# A nanobody against a Vibrio integrase

The starting design is a nanobody of 125 residues, modelled with all three of its binding loops, CDR1, CDR2 and CDR3, against two helices of the target and the loop between them. The target is a site-specific integrase from Vibrio, or possibly just one domain of it.

Target sequence: MTLLRQQLIDEMAVRRFSPKTHASYLRWVKELSTTYDLSPDLLTDQQISVYLRTLTTERSLSSSTCAQALNAILFFYRAVLNREF

Starting nanobody: QVQLQESGGGLVQAGGSLRLSCAASGRTESIARMGWFRQAPGKEREFVATINPVGTKTYYTDSVKGRFTISRDNAKNTVYLQMNSLKPDDTAVYYCAALILPRKDIRNPEYYDYWGQGTQVTVSS

Computed backbone of the complex, before any changes:
Amino acid sequence: MTLLRQQLIDEMAVRRFSPKTHASYLRWVKELSTTYDLSPDLLTDQQISVYLRTLTTERSLSSSTCAQALNAILFFYRAVLNREF
Amino acid sequence: QVQLQESGGGLVQAGGSLRLSCAASGRTESIARMGWFRQAPGKEREFVATINPVGTKTYYTDSVKGRFTISRDNAKNTVYLQMNSLKPDDTAVYYCAALILPRKDIRNPEYYDYWGQGTQVTVSS
């Protein structure tokens, strides 16, 4: 997690993301990882999809909050892991 | 649907050892976590141990730390509980459980969706 976290920070810094976006993206990737108790690079596409679905179906989060989670997670996998899901 | 089958229970003298196994079958790809719980007569089911999906992080209730070891074989979808230095207080029915929805609260039995039938462990003094 520590190496992947630093890589996420670096990718956001290169793109000049705001401090709020930095905090939000770090929080969402950490939430994904801690919820599965697994480094996010080891999650399958199905596990990521299940997590995203639970934000609506089990946690009843607002559409704007779920969009924030999706954007953070998409960015992490694309920019840090060079992976689509 | 997920099925869990425990094995390895039995009668053992205090200080002895047993190894429990739990084999998962069915839609095992939907399992977010597996763990062990136990229930002594007249008591509520209590958390014993759990392991993260790849086997690198383990969690135990305090009374078994240093004596019990949880492990897993991902190719077989099986988790194990090695129980050493057994005490009469460890006497219980041991249950394997599977958590389908990923959650941070990994010790609460109410969040586990599938359960085995249980295997009896009896430790005589």

Every structure and binding outcome here is a prediction, and nothing has been measured. Residues are numbered sequentially along each chain, without an antibody numbering scheme.

Much of the nanobody gathers around the target's loop residue Asp37. Arg33 of CDR1 and Lys57 of CDR2 form salt bridges with it, while Tyr59 hydrogen-bonds to it and Asn52 to its backbone. Nearby, the binder's Pro53 and Val54 rest on target Leu38, and its Ala32 on target Tyr36.

CDR3 lies across the helices. Its Leu101 touches target Glu58, Pro102 sits on target Thr35 and Tyr36, and Arg103 makes a backbone hydrogen bond with Thr35. Its Lys104 leans on target Thr34 and pairs with the negative charge of Glu31.

Each mutant is built from the working design, the one with the best predicted binding up to that point, and is compared with it. Changes always refer to binder residues.

## CDR2 beside the target's loop

Is the nanobody a worse binder after P53S?

Result: No, it is predicted to bind about the same, so the working design keeps Pro53.

Proline gives up its nonpolar contact with target Leu38, and the serine that replaces it hydrogen-bonds to target Gln47. The binder also gains backbone hydrogen bonds from Glu29 to target Thr44 and from Ile31 to Gln47, and Lys57 settles against Asp37. However, the binder's Arg33 and Asn52 lose their snug fit against Asp37, and Leu101 leaves target Glu58. The gains and losses seem to cancel.

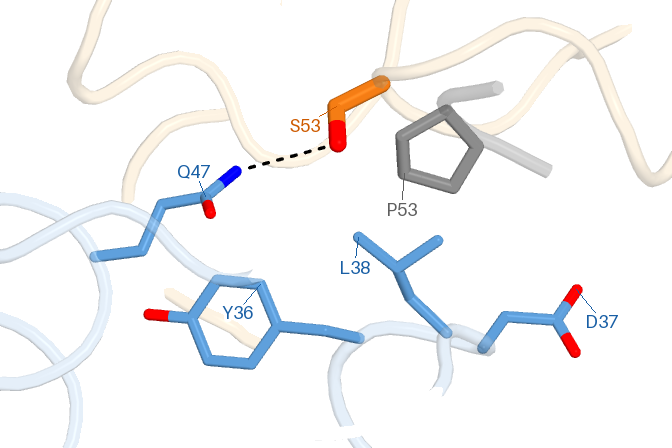
P53S near target Tyr36, Asp37, Leu38 and Gln47, with the old side chain in gray, the new one in orange and the target's residues in blue. Each close-up shows one of several predicted models, with close polar atoms joined by dashes; a bond that most other predictions lack is treated as absent in the text.

## Lys104 and the helix around target Glu31

What is the likely effect of R33A/K104R?

Result: Likely a large loss in binding, and the mutant is set aside.

Both changes affect salt bridges, the binder's Arg33 with target Asp37 and its Lys104 with target Glu31. Alanine cannot make the first. Arginine keeps the charge needed for the second, but has a longer reach and a broader tip. The mutant cannot be placed reliably on the target, so there are no new contacts to read, and either change could be responsible.

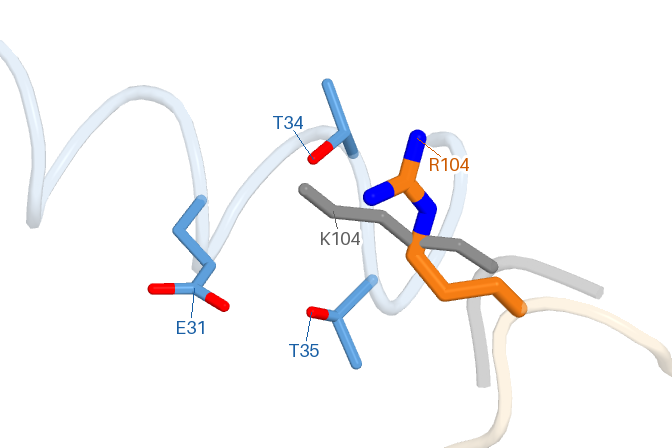
K104R, shown with target Glu31, Thr34 and Thr35.

How does E29H/K104L alter binding to the target?

Result: It sharply erodes predicted binding, and neither change is kept.

The binder's Glu29, in CDR1, only grazes target Gln46 beforehand. Leucine at 104 offers a hydrocarbon surface that might suit target Thr34, but no charge for Glu31. The lost salt bridge is a plausible cause, although no dependable arrangement of the complex emerges and the histidine may contribute.

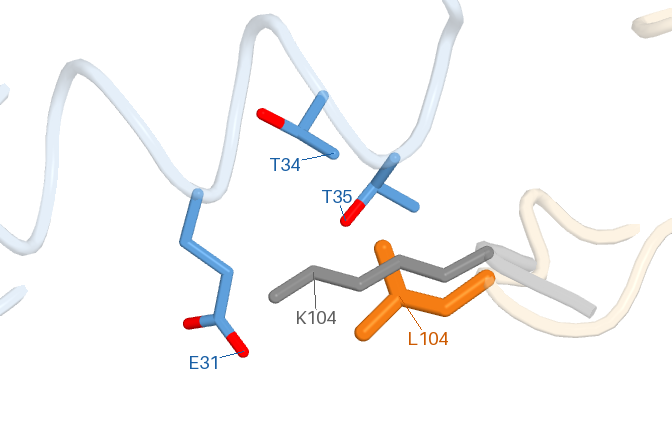
K104L beside target Glu31, Thr34 and Thr35.

Does K104G/D113N make this a worse binder?

Result: Yes, it is predicted to bind far worse, and the working design stands.

Glycine removes the side chain that reaches target Glu31 and Thr34, and lets CDR3 flex more. The binder's Asp113, in the same loop, has no lasting contact with the target. That puts suspicion on position 104, but Asp113 could matter for the loop's shape, and the mutant's position on the target is too uncertain to decide.

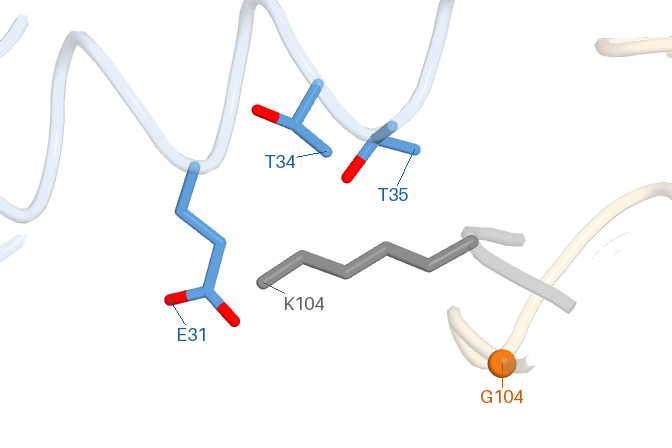
K104G, with target Glu31, Thr34 and Thr35 drawn.

What is Y59R/K104Y likely to do?

Result: It likely causes a large loss in binding, so it is dropped.

The binder's Tyr59 lies against target Asp37 and hydrogen-bonds to it. Arginine could pair with that acid in principle, but would join two positive side chains already there. At 104, a neutral ring replaces the charge facing target Glu31. Again no trustworthy complex forms in the model. Lys104 is the common thread in these double mutants, though none tests it alone.

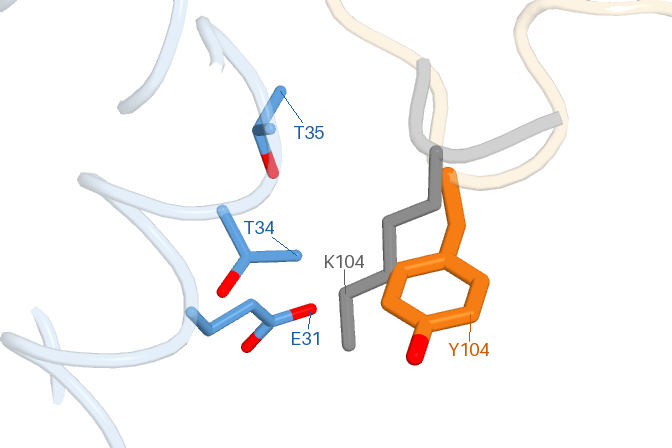
K104Y next to target Glu31, Thr34 and Thr35.

## The margins of CDR1 and CDR3

How does R27N/D105T affect binding?

Result: It boosts predicted binding, and this mutant becomes the working design.

Neither position, 27 in CDR1 or 105 in CDR3, holds a consistent contact with the target before or after. Each trades a charged side chain for a smaller or similarly sized neutral, polar one. The loops may sit more favorably as a result, but the contacts do not explain the gain, and it cannot be assigned to either change.

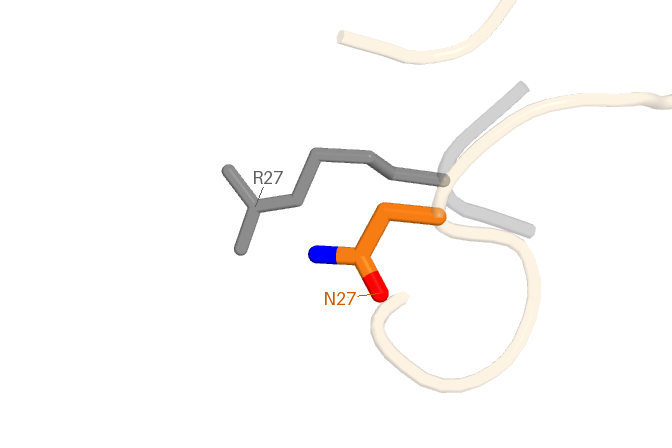
R27N, with no target residue close enough to be drawn.

## Around target Thr44, Gln46 and Gln47

Is the nanobody a worse binder after I31F?

Result: Yes, it is expected to bind far worse, so Ile31 stays.

This CDR1 isoleucine just brushes target Gln47, whereas the phenylalanine hydrogen-bonds to it through the backbone. The binder's Glu29 gains contacts with target Thr44 and Gln46, and Lys57 moves against Asp37. Meanwhile Arg33 no longer nestles against Asp37, and Lys104 lifts off target Thr34. The ring may be awkward to accommodate in the loop, but these shifts do not account for so large a loss.

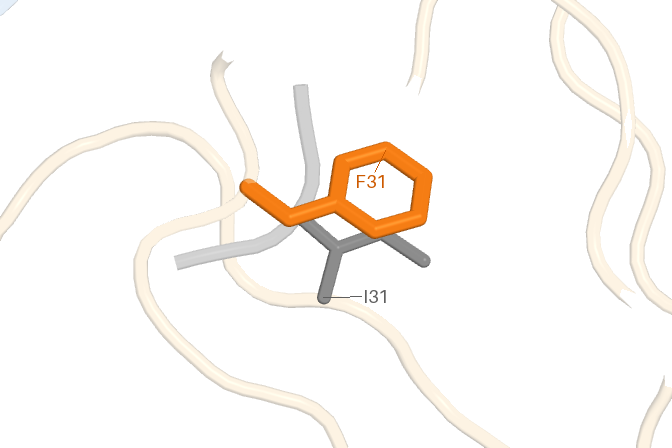
I31F, which has no target residue near enough to appear.

What is the likely effect of P53S now that Asn27 and Thr105 are in place?

Result: Likely a gain in binding, and Ser53 joins the working design.

As before, contact with target Leu38 is exchanged for a hydrogen bond to Gln47, whose amide suits a small hydroxyl. The binder's Glu29 gains a backbone hydrogen bond to target Thr44 and rests on Gln46, and Lys57 draws against Asp37. Arg33 and Asn52 fit less closely on Asp37, and Pro102 leaves target Val50.

This time the binder's Leu101 does not lose target Glu58, which may help tip the balance. A change that is neutral in one background can be useful in another.

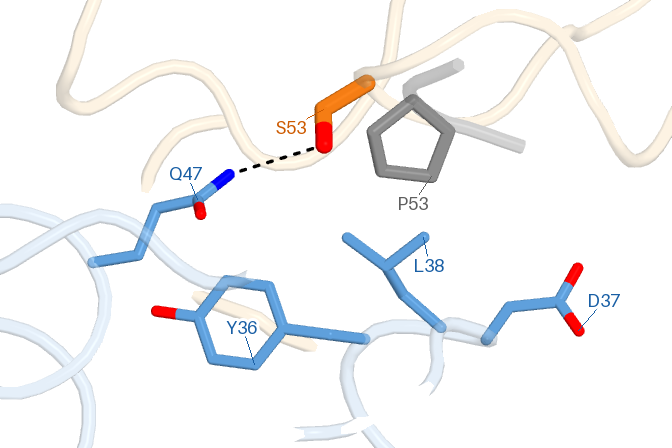
P53S among target Tyr36, Asp37, Leu38 and Gln47.

What does E29Q do to binding?

Result: It leaves predicted binding about as it is, and Glu29 is retained.

Glutamine makes the same backbone hydrogen bond to target Thr44 and lies against Gln46 just as glutamate does. The two side chains have nearly the same shape, and a backbone bond needs no particular side chain, so the negative charge appears dispensable.

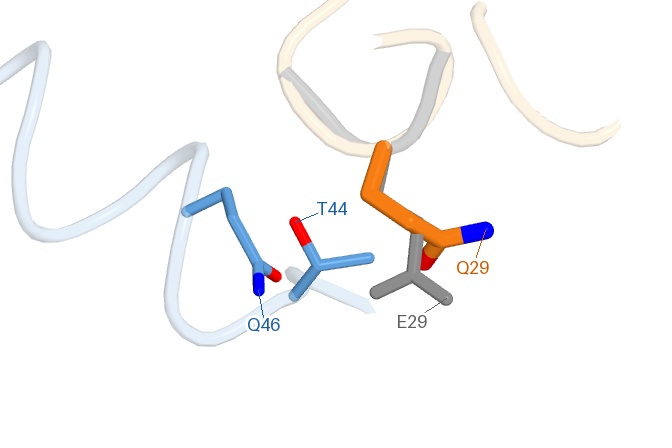
E29Q alongside target Thr44 and Gln46.

## Over target Tyr36 and Asp37

Does A32L leave the nanobody a worse binder?

Result: Yes, it is predicted to bind far worse, and the change is discarded.

The binder's Ala32, in CDR1, sets its methyl group against the ring of target Tyr36. Leucine could bury more surface if there were room, but the model no longer finds a convincing way to seat the binder. The space probably fits only a small side chain.

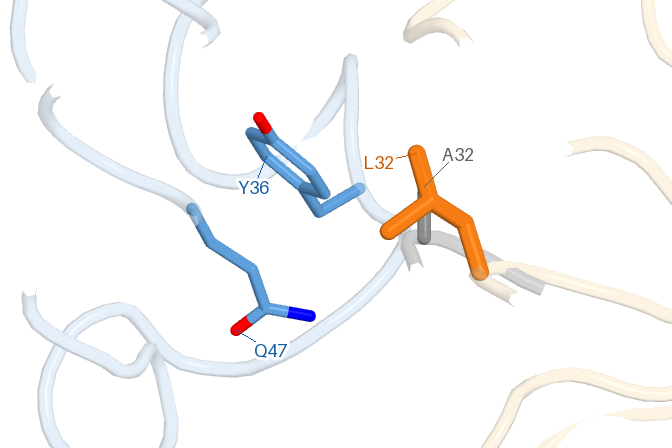
A32L near target Tyr36 and Gln47.

What is the likely effect of A32I?

Result: Likely a large loss in binding, so Ala32 remains.

Isoleucine is as large as leucine but branches closer to the backbone, and it too leaves the complex without a reliable structure. Two differently shaped nonpolar residues faring alike suggests that size is the obstacle beside target Tyr36.

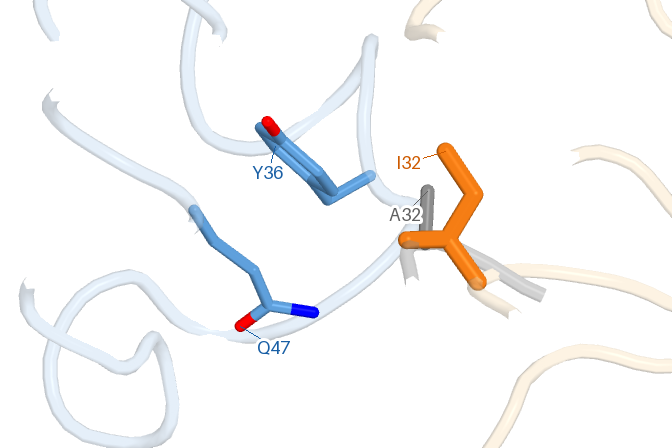
A32I, shown with target Tyr36 and Gln47.

How does P102I alter binding?

Result: It erodes predicted binding, and the working design keeps Pro102.

This CDR3 proline nestles among target Thr35, Tyr36 and Tyr51. Isoleucine still touches Thr35 and makes a backbone hydrogen bond with it, but loses both tyrosines. The binder's Leu101 shifts from target Glu58 to Thr35 and Tyr36, while its Glu29 and Tyr59 loosen from Gln46 and Asp37 respectively. Proline's compact ring probably both fits the aromatic surface and holds the loop in shape.

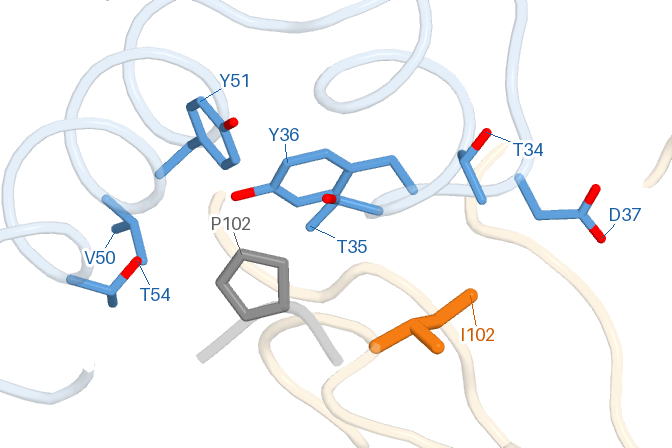
P102I amid target residues including Thr35, Tyr36, Val50 and Tyr51.

Is the nanobody a worse binder after R33Y?

Result: Yes, it is predicted to bind worse, so Arg33 is kept.

Tyrosine lies against target Asp37 and hydrogen-bonds to it, but cannot reproduce arginine's salt bridge. The binder gains a hydrogen bond from Asn27 to target Gln46 and a contact from Ile100 to Val50. However, Tyr59 fits less closely on Asp37, and Lys104 loses both target Glu31 and Thr34. The new contacts seem not to repay the loss of two charge pairs.

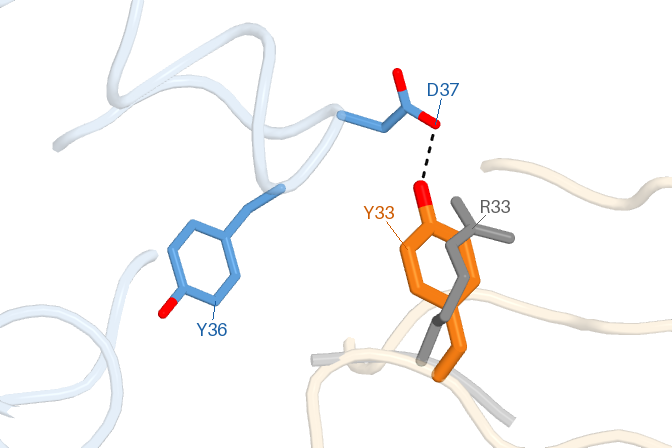
R33Y beside target Tyr36 and Asp37.

## CDR3 across the two helices

What is L101W likely to do?

Result: It likely causes a loss in binding, and Leu101 stays.

In the working design, this leucine rests on target Thr54 and Glu58. Tryptophan keeps Thr54 but leaves Glu58, reaching Val50 and Arg53 instead. The larger ring may suit this stretch of helix less well, although the contacts alone do not show why.

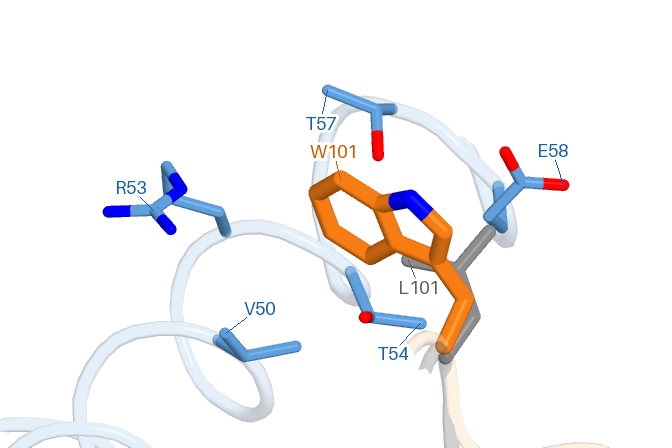
L101W along target Val50, Arg53, Thr54, Thr57 and Glu58.

How does K104N affect binding?

Result: It erodes predicted binding, and the change is not adopted.

The binder's Lys104 lays its chain across target Thr34 and Thr35 and ends in a salt bridge with Glu31. Asparagine, shorter and uncharged, holds none of these contacts. This single change shows that the lysine contributes in the model, probably through both reach and charge, without proving that it explains the larger losses of the double mutants.

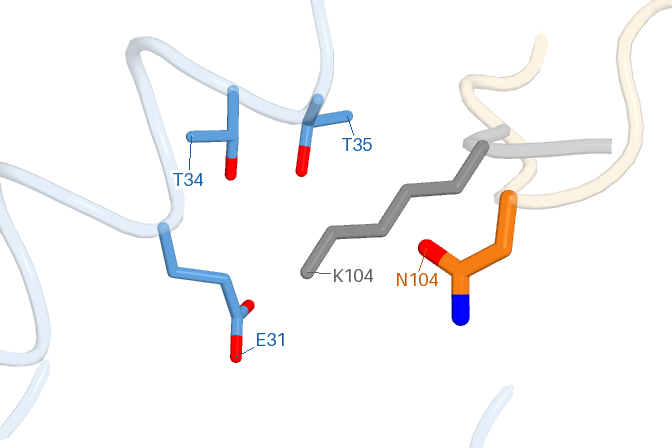
K104N facing target Glu31, Thr34 and Thr35.

## CDR1 beside target Gln46

Does S30A make this a worse binder?

Result: No, it is predicted to bind better, and the mutant becomes the working design.

The binder's Ser30 only skims target Gln46, Gln47 and Val50, and alanine stays in light contact with the two glutamines. Nearby, the binder's Asn27 gains a hydrogen bond to Gln46. Removing a hydroxyl that makes no hydrogen bond to the target may let CDR1 settle so that the two amides meet.

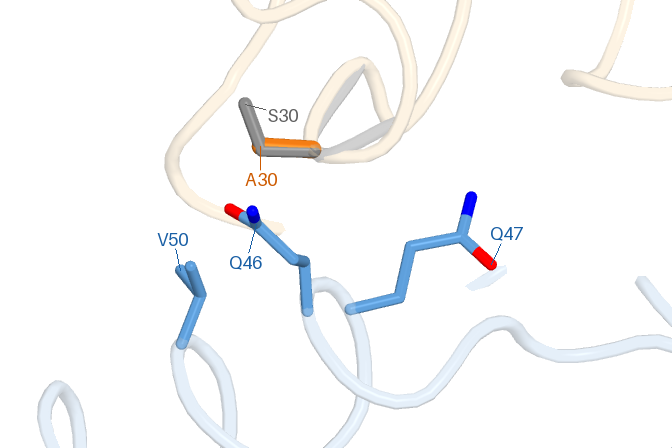
S30A near target Gln46, Gln47 and Val50.

## What this target asks of a binder

The best design overall carries R27N/S30A/P53S/D105T. It is predicted to bind far better than the starting nanobody, and its interface is modelled with confidence.

Final nanobody: QVQLQESGGGLVQAGGSLRLSCAASGNTEAIARMGWFRQAPGKEREFVATINSVGTKTYYTDSVKGRFTISRDNAKNTVYLQMNSLKPDDTAVYYCAALILPRKTIRNPEYYDYWGQGTQVTVSS

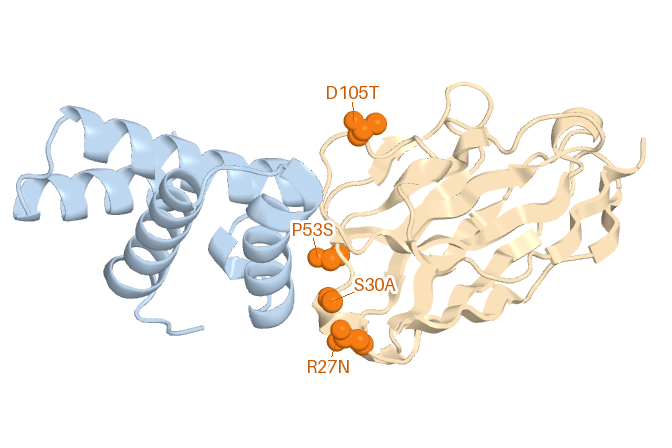
The whole final complex, with the target in pale blue, the binder in pale orange and the side chains that differ from the start as orange spheres.

The predictions favor positive side chains facing the target's acids. The binder's Arg33 and Lys57 pair with target Asp37, supported by hydrogen bonds from Asn52 and Tyr59, while Lys104 pairs with Glu31 and, in the final model, Arg103 with Glu58. Of these, only Arg33 and Lys104 are tested singly, and both are favored over a neutral replacement.

For the nonpolar contacts, the predictions favor a close fit over extra bulk: the binder's Ala32 on target Tyr36, Pro102 among Thr35, Tyr36 and Tyr51, and Leu101 at Glu58. The binder's Val54 also covers target Leu38, though it is never varied.

Around target Thr44, Gln46 and Gln47, they favor modest side chains and hydrogen bonds, with Asn27, Ala30 and Ser53 in the binder and backbone bonds from positions 29 and 31. Glutamate or glutamine serves at 29. Asn27 and Thr105 are supported only as a pair, and Ser53 helps only with that pair present.

The changes to avoid, by these predictions, are enlarging the binder's Ala32, placing a big aromatic ring at 31 or 101, trading away the proline at 102, and removing the positive charge at 33 or 104.